Shaping a minibinder for a Xanthomonas helix-turn-helix protein

A methionine at the end of a helix marks this site, with valines, a leucine and a phenylalanine nearby and polar residues around them. The target is an HTH araC/xylS-type domain-containing protein from Xanthomonas phaseoli.

Target sequence: MPSSETVPLTVVQSVNRALDYIEVNLAGQLSLSLIAGAACVSPFHFQRMFRAVMGETPHAFVLRRRLENALGDISQRSRSPLTDIALSRGFS

Starting binder, 70 residues: MSLELLEAIIASIPYLSKRFLRYMGERLLASDDPEAARAFEQLAARVEEESEDPELRRFFRRLVEAKRAA

Backbone model:
């Protein structure tokens, strides 16, 4: 139950870079080494860092985001850039 | 989310992307943990104070309003 983890500021910033890279490249090729490279950390350390900050592994995060995007595409064929259908349906 | 992680995020707001901060806000709001509710309020208040991006401030205001409505 106790969780006495320390999270240095540099770890948060590295995971921030990883997240931004994932989101910009979500439709393309994403591998652990590409993502870790964008975060400027070794792939060996990256998975722990990402999990500590994001609460899930990089692979789980990418999968979930891709599924969410795919569902958005299906419901949003003739779209203004954002939000008409999402507002009316309350999806997130 | 631990208190230490929250403090690291808050200390880094000027250096963190709006995408990252939006993600953290949404994850805190989705949690049923009362500690996450407190963390969300702290994060939203600090974004309002620290961010110069009006879209990010508006996003967090909308999340605050959604939380109060629930």
């Amino acid at each position: 139950m106790p969780s006495s983890e320390t999270v240095p500021l540099t770890v948060v910033q590295s995971v921030n870079r990883a997240l931004d890279y994932i989101e910009v490249n979500l439709a393309g090729q994403l591998s652990l080494s590409l993502i870790a490279g964008a975060a400027c950390v070794s792939p060996f350390h990256f998975q722990r860092m990402f999990r500590a900050v994001m609460g899930e592994t990089p692979h789980a995060f990418v999968l979930r985001r891709r599924l969410e995007n795919a569902l958005g595409d299906i419901s949003q064929r003739s779209r203004s850039p954002l939000t008409d259908i999402a507002l009316s349906r309350g999806f997130s | 989310m631990s208190l230490e992680l929250l403090e690291a995020i808050i200390a880094s707001i000027p250096y963190l992307s709006k995408r990252f901060l939006r993600y953290m806000g949404e994850r805190l709001l989705a949690s049923d943990d009362p500690e996450a509710a407190r963390a969300f309020e702290q994060l939203a208040a600090r974004v309002e104070e620290e961010s110069e991006d009006p879209e990010l401030r508006r996003f967090f205001r909308r999340l605050v309003e959604a939380k109060r409505a629930a």

Nothing here is tested at the bench: all structures and binding effects are computed. Initially, binder L5, L16, F20 and M24 cover a nonpolar patch that includes target V12, V15, V53 and M54. Binder S17, R19, Y23 and R27 add polar contacts. Each trial modifies the best design so far, called the template.

Trial 1. Is predicted binding lost with A8->E?

Result: No, it is gained. In the binder's first helix, A8 only grazes the target. The longer glutamate packs against target T10 and V12 and hydrogen-bonds to T10 and the V12 backbone, which probably helps anchor the helix. Binder L5 also gains contact with target V11 and A52. This variant becomes the template.

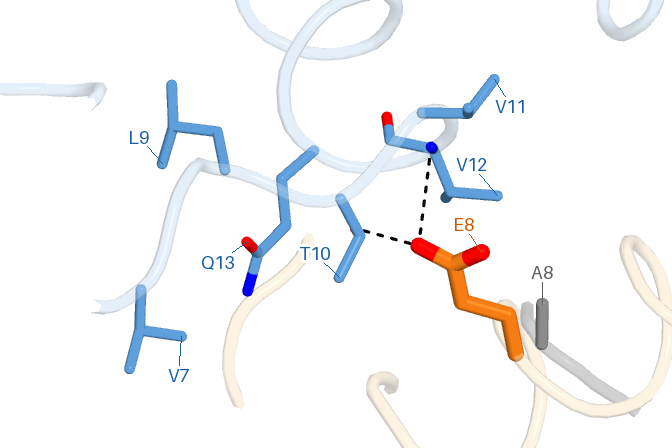
A8->E near target T10 and V12, with the old side chain gray, the new one orange and target residues blue. Throughout, dashed lines are the polar contacts of just the one model drawn; a bond that most other predictions lack is treated as absent in the text.

Trial 2. Would swapping the template for the F20->Y variant improve predicted binding?

Result: No, it is a large setback. F20, in the binder's second helix, nestles among target V12, V15, N16, L19 and V53. With tyrosine, no reliable complex emerges. In this arrangement, the added hydroxyl may lack room or a partner.

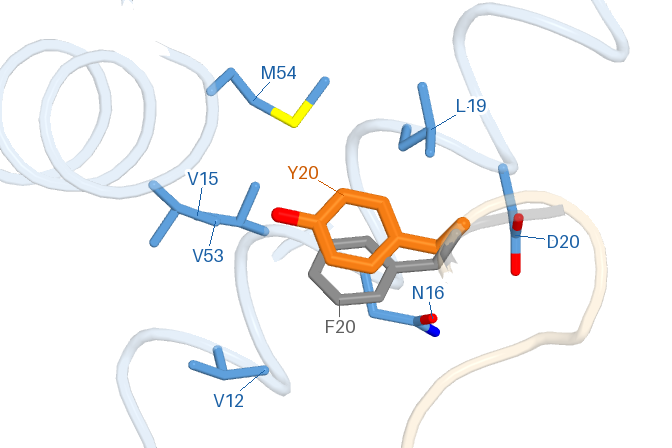
F20->Y on the template's pose, among target V12, V15, L19 and V53.

Trial 3. Is L5->Q bad news for predicted binding?

Result: Yes, very bad news. Binder L5 rests on target V11, A52 and V53, and glutamine leaves the binder without a dependable placement. A polar amide may suit these greasy neighbors poorly, or disturb the binder itself.

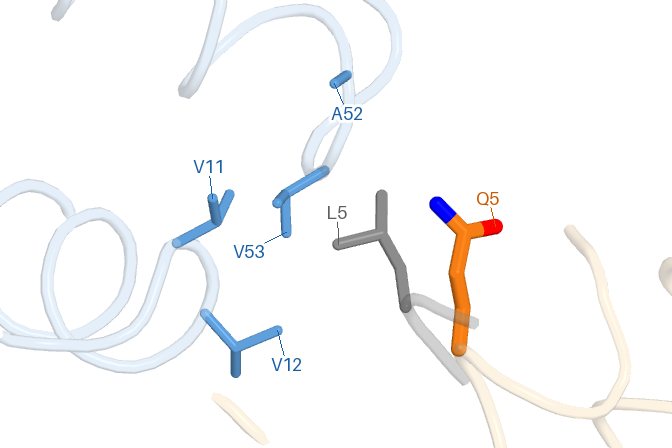
L5->Q on the template's pose, beside target V11, A52 and V53.

Trial 4. Is the R27->H variant predicted to bind more strongly?

Result: No, it appears to bind far more weakly. From the second helix, binder R27 lies against target M54 and hydrogen-bonds to its backbone. Histidine, shorter and mostly uncharged, may be unable to do the same, and the pose becomes uncertain.

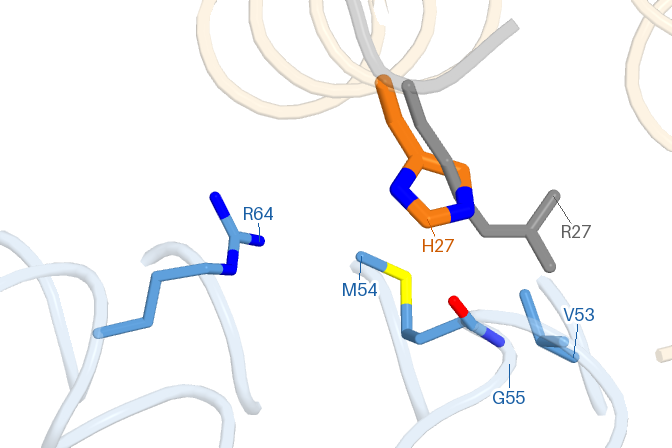
R27->H near target M54 and G55.

Trial 5. Does Y23->V cost the binder any predicted affinity?

Result: No, it is roughly preserved. In this template, binder Y23 packs on target L19, E23, F61 and R65, hydrogen-bonding to E23 and R65. Valine keeps only L19, which binder R19 now also touches. The contacts do not explain why losing so much costs so little. The template stays.

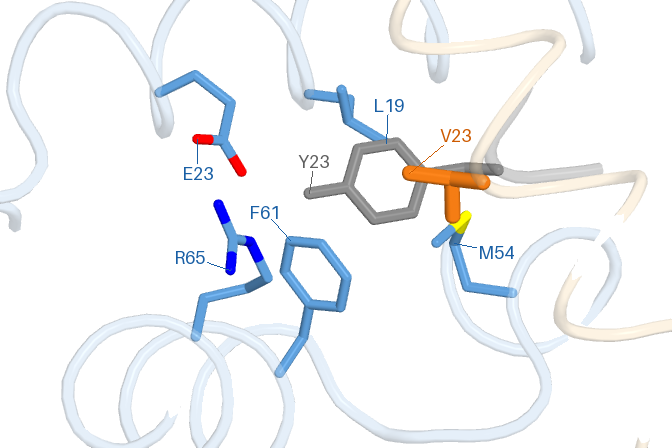
Y23->V near target L19, E23, F61 and R65.

Trial 6. Would adopting L5->Q + I13->A improve the modelled binding?

Result: No, it is a major setback, with no trustworthy pose. Binder I13, in the first helix, has no consistent target contact. L5->Q already fails alone, so this shows only that alanine does not rescue it.

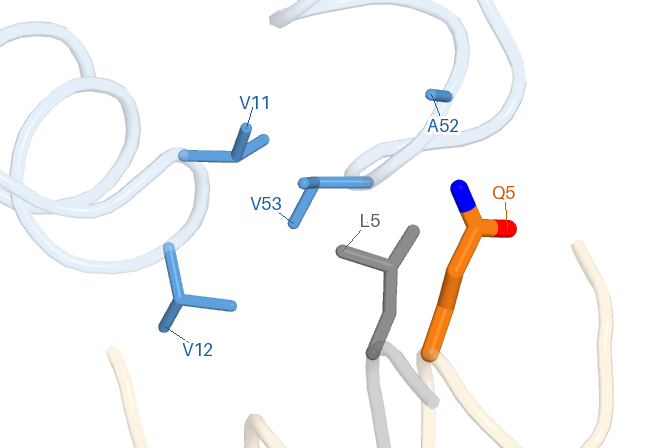
The L5->Q substitution on the template's pose, beside target V11, A52 and V53.

Trial 7. Does M1->I spell trouble for predicted binding?

Result: No, it is neither good nor bad. Either residue at the binder's tip merely brushes target A52 and V53. Binder R27 gains a hydrogen bond to the target V53 backbone, while F20 loses touch with target V15. M1 is kept.

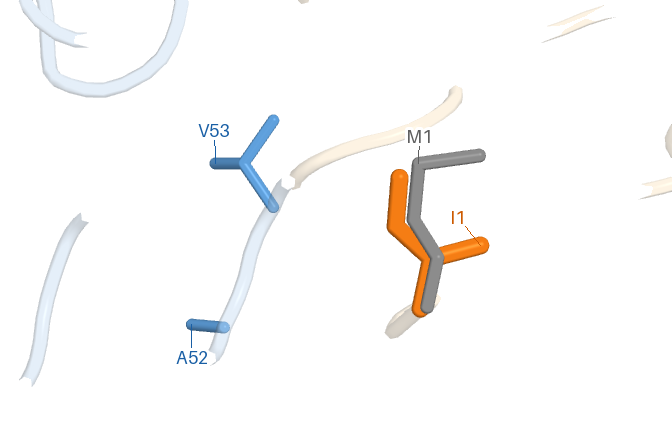
M1->I near target A52 and V53.

Trial 8. Is the Y23->L variant expected to bind more tightly?

Result: No, it appears much weaker and has no credible pose. Leucine cannot make tyrosine's hydrogen bonds to target E23 and R65, but neither can the tolerated valine. Side-chain shape may matter, though the contacts leave this unresolved.

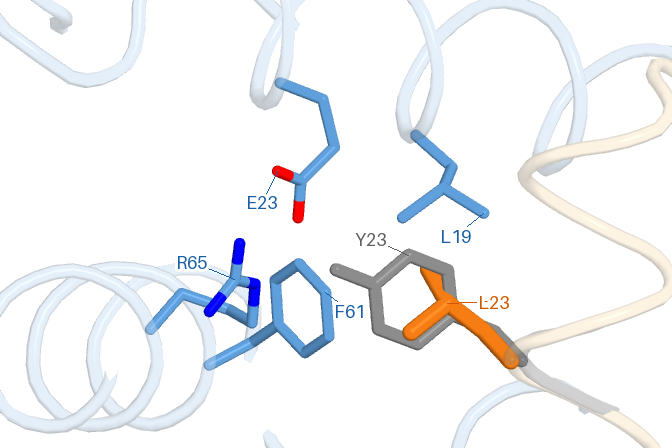
Y23->L on the template's pose, near target L19, E23, F61 and R65.

Trial 9. Is predicted binding lost with R27->Q?

Result: Yes, it declines sharply, and the binder cannot be placed with confidence. Glutamine can donate hydrogen bonds but, like histidine, lacks arginine's reach and firm positive charge. Either may be needed beside target M54.

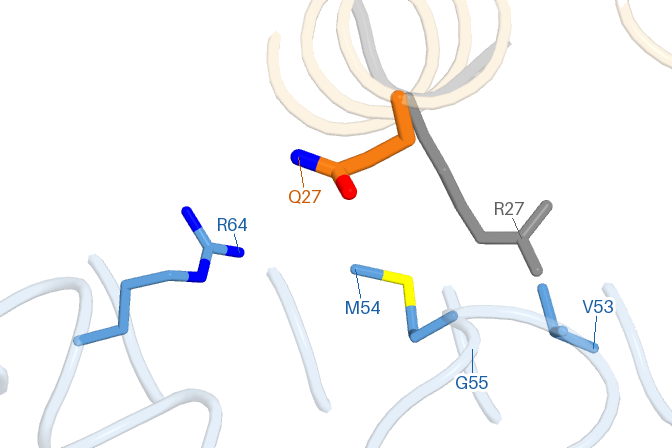
R27->Q on the template's pose, near target M54 and G55.

Trial 10. Would an E8->V variant improve on the template's predicted binding?

Result: No, it is a large step back, with no convincing complex. Valine cannot form glutamate's hydrogen bonds to target T10 and the V12 backbone. Alanine lacks them too and still docks, so valine's branched shape, less favorable in helices, may add to the damage.

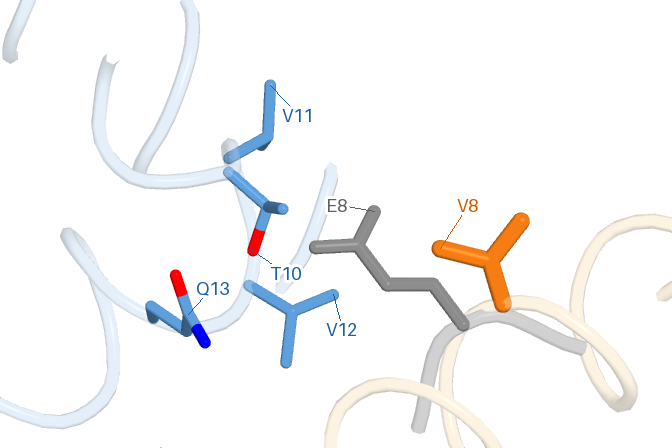
E8->V on the template's pose, near target T10 and V12.

Trial 11. Is F20->P bad news for the computed binding?

Result: Yes, very much so, and no dependable pose remains. Proline removes the ring that sits against target V12, V15, L19 and V53, and probably distorts the binder's second helix too.

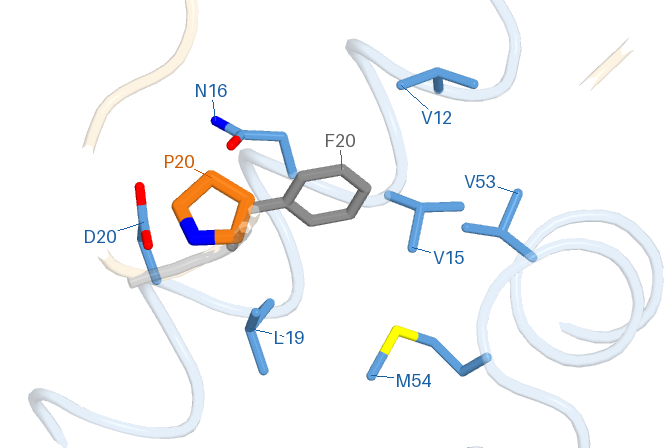
F20->P on the template's pose, among target V12, V15, L19 and V53.

Trial 12. Is the L16->W + F20->Y variant predicted to bind more strongly?

Result: Yes, it appears far stronger, and the pose shifts. In the loop between the binder's first two helices, L16 touches target V12 and N16, whereas the broad tryptophan spans V7, V12, V15 and V53. Binder Y20 packs on target V15, L19, V53 and M54 and hydrogen-bonds to the V53 backbone. Binder E8 and A11 now meet target T6, S12 bonds to the target V7 backbone, and L5 gives up its packing.

Since F20->Y fails alone, tryptophan plausibly enables a pose that satisfies the hydroxyl. L16->W is never tried alone, so the gain belongs to the pair. Both enter the template.

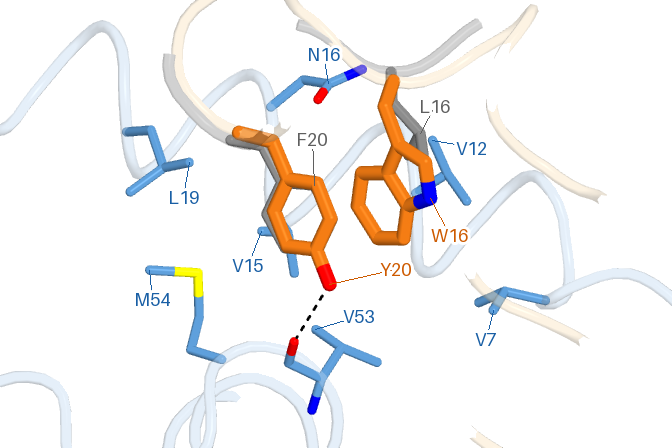
L16->W + F20->Y with the old binder laid onto the new pose, near target V7, V12, V15, V53 and M54.

Trial 13. On this template, is predicted binding lost with L5->Q?

Result: Yes, it falls steeply, with no reliable pose. Binder L5 now only skims target V7 and A52, so its contacts do not explain the loss. Leucine may instead support the binder's own fold, which would fit every trial with this substitution.

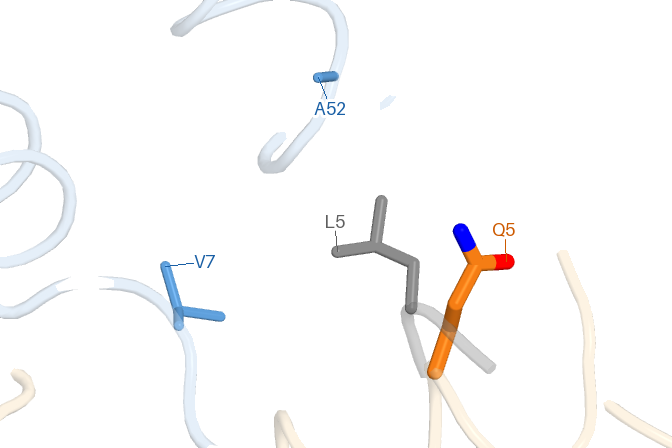
L5->Q on the template's pose, near target V7 and A52.

Trial 14. Would switching to Y23->W improve predicted binding?

Result: No, it is a severe setback. In the shifted pose, binder Y23 hydrogen-bonds to target E56 and the M54 backbone. Tryptophan keeps the packing on M54 and F61 but loses both bonds. Binder R27 also loses its bond to M54 and sits near target R64, a like charge. Binder A11 loses contact with target T6, and Y20 its packing on V53. The larger ring seems to unsettle this polar network.

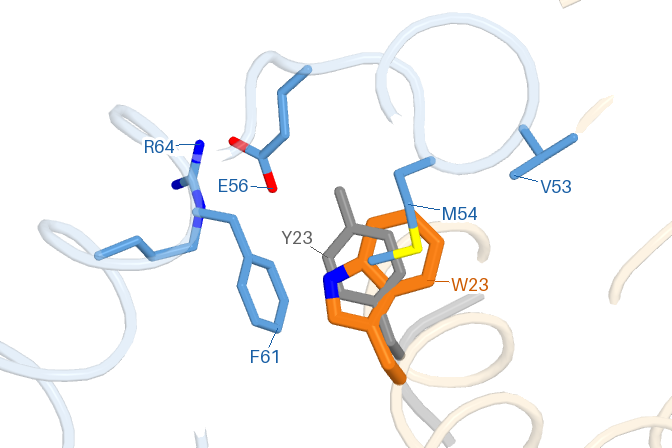
Y23->W near target M54, E56, F61 and R64.

Trial 15. Is S12->Q bad news for the modelled binding?

Result: Yes, it is very bad news. At this first-helix position, glutamine keeps serine's hydrogen bond to the target V7 backbone and adds packing on T6 and V7. However, binder A11 loses target T6 and W16 loses V7. The longer side chain may push the target's loop away from them.

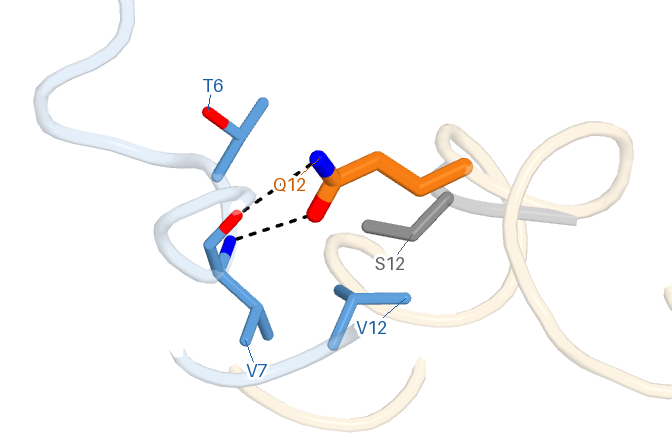
S12->Q near target T6, V7 and V12.

Trial 16. Is the L3->R variant predicted to bind more strongly?

Result: Yes, it appears stronger. Neither residue makes steady target contact from this spot in the binder's first helix, so the contacts offer no explanation. Arginine may simply suit the binder's surface better. The substitution is kept.

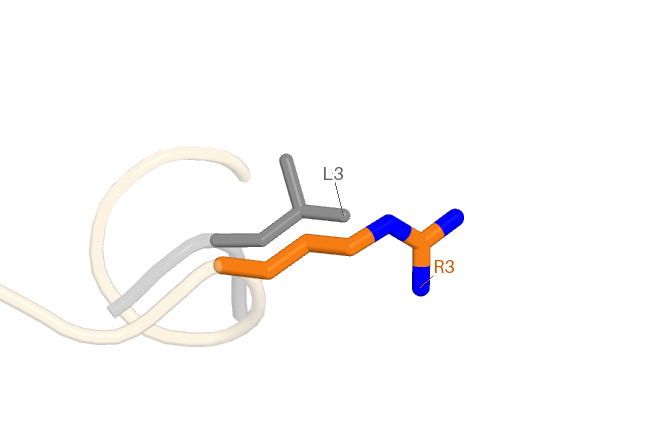
L3->R, with no target residue close enough to be drawn.

The best design overall carries L3->R + A8->E + L16->W + F20->Y. It has a confidently modelled interface and is predicted to bind far better than the starting binder.

Final binder: MSRELLEEIIASIPYWSKRYLRYMGERLLASDDPEAARAFEQLAARVEEESEDPELRRFFRRLVEAKRAA

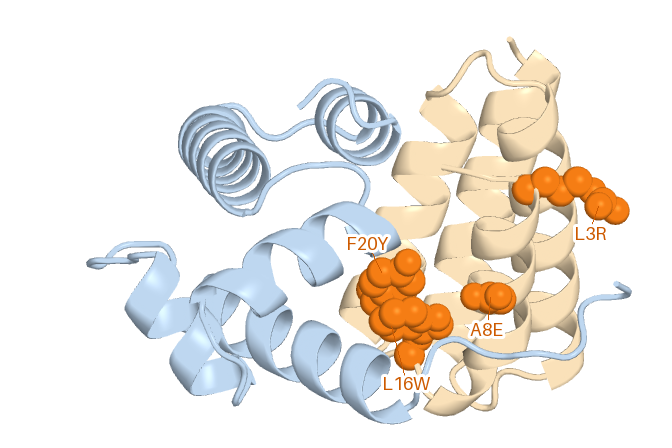
The final complex, with the target pale blue, the binder pale orange and side chains that differ from the start as orange spheres.

For this target, the predictions favor an aromatic pair, binder W16 and Y20, over target V7, V12, V15, L19, V53 and M54. Backbone hydrogen bonds surround that core: binder Y20 to target V53, Y23 to M54, and R27 to M54 and G55. Along the rim, binder S17 bonds to target N16, R19 forms a salt bridge with D20, and a small serine at binder position 12 holds the V7 backbone.

The predictions also favor keeping binder L5 and R3, for reasons the final contacts do not reveal. E8 helps in the earlier pose, but ends up near the like charge of target E5 and is not retested there. In the binder, avoid glutamine at 5 or 12, valine at 8, proline at 20, leucine or tryptophan at 23, and histidine or glutamine at 27. Treat tyrosine at 20 as favored only alongside W16.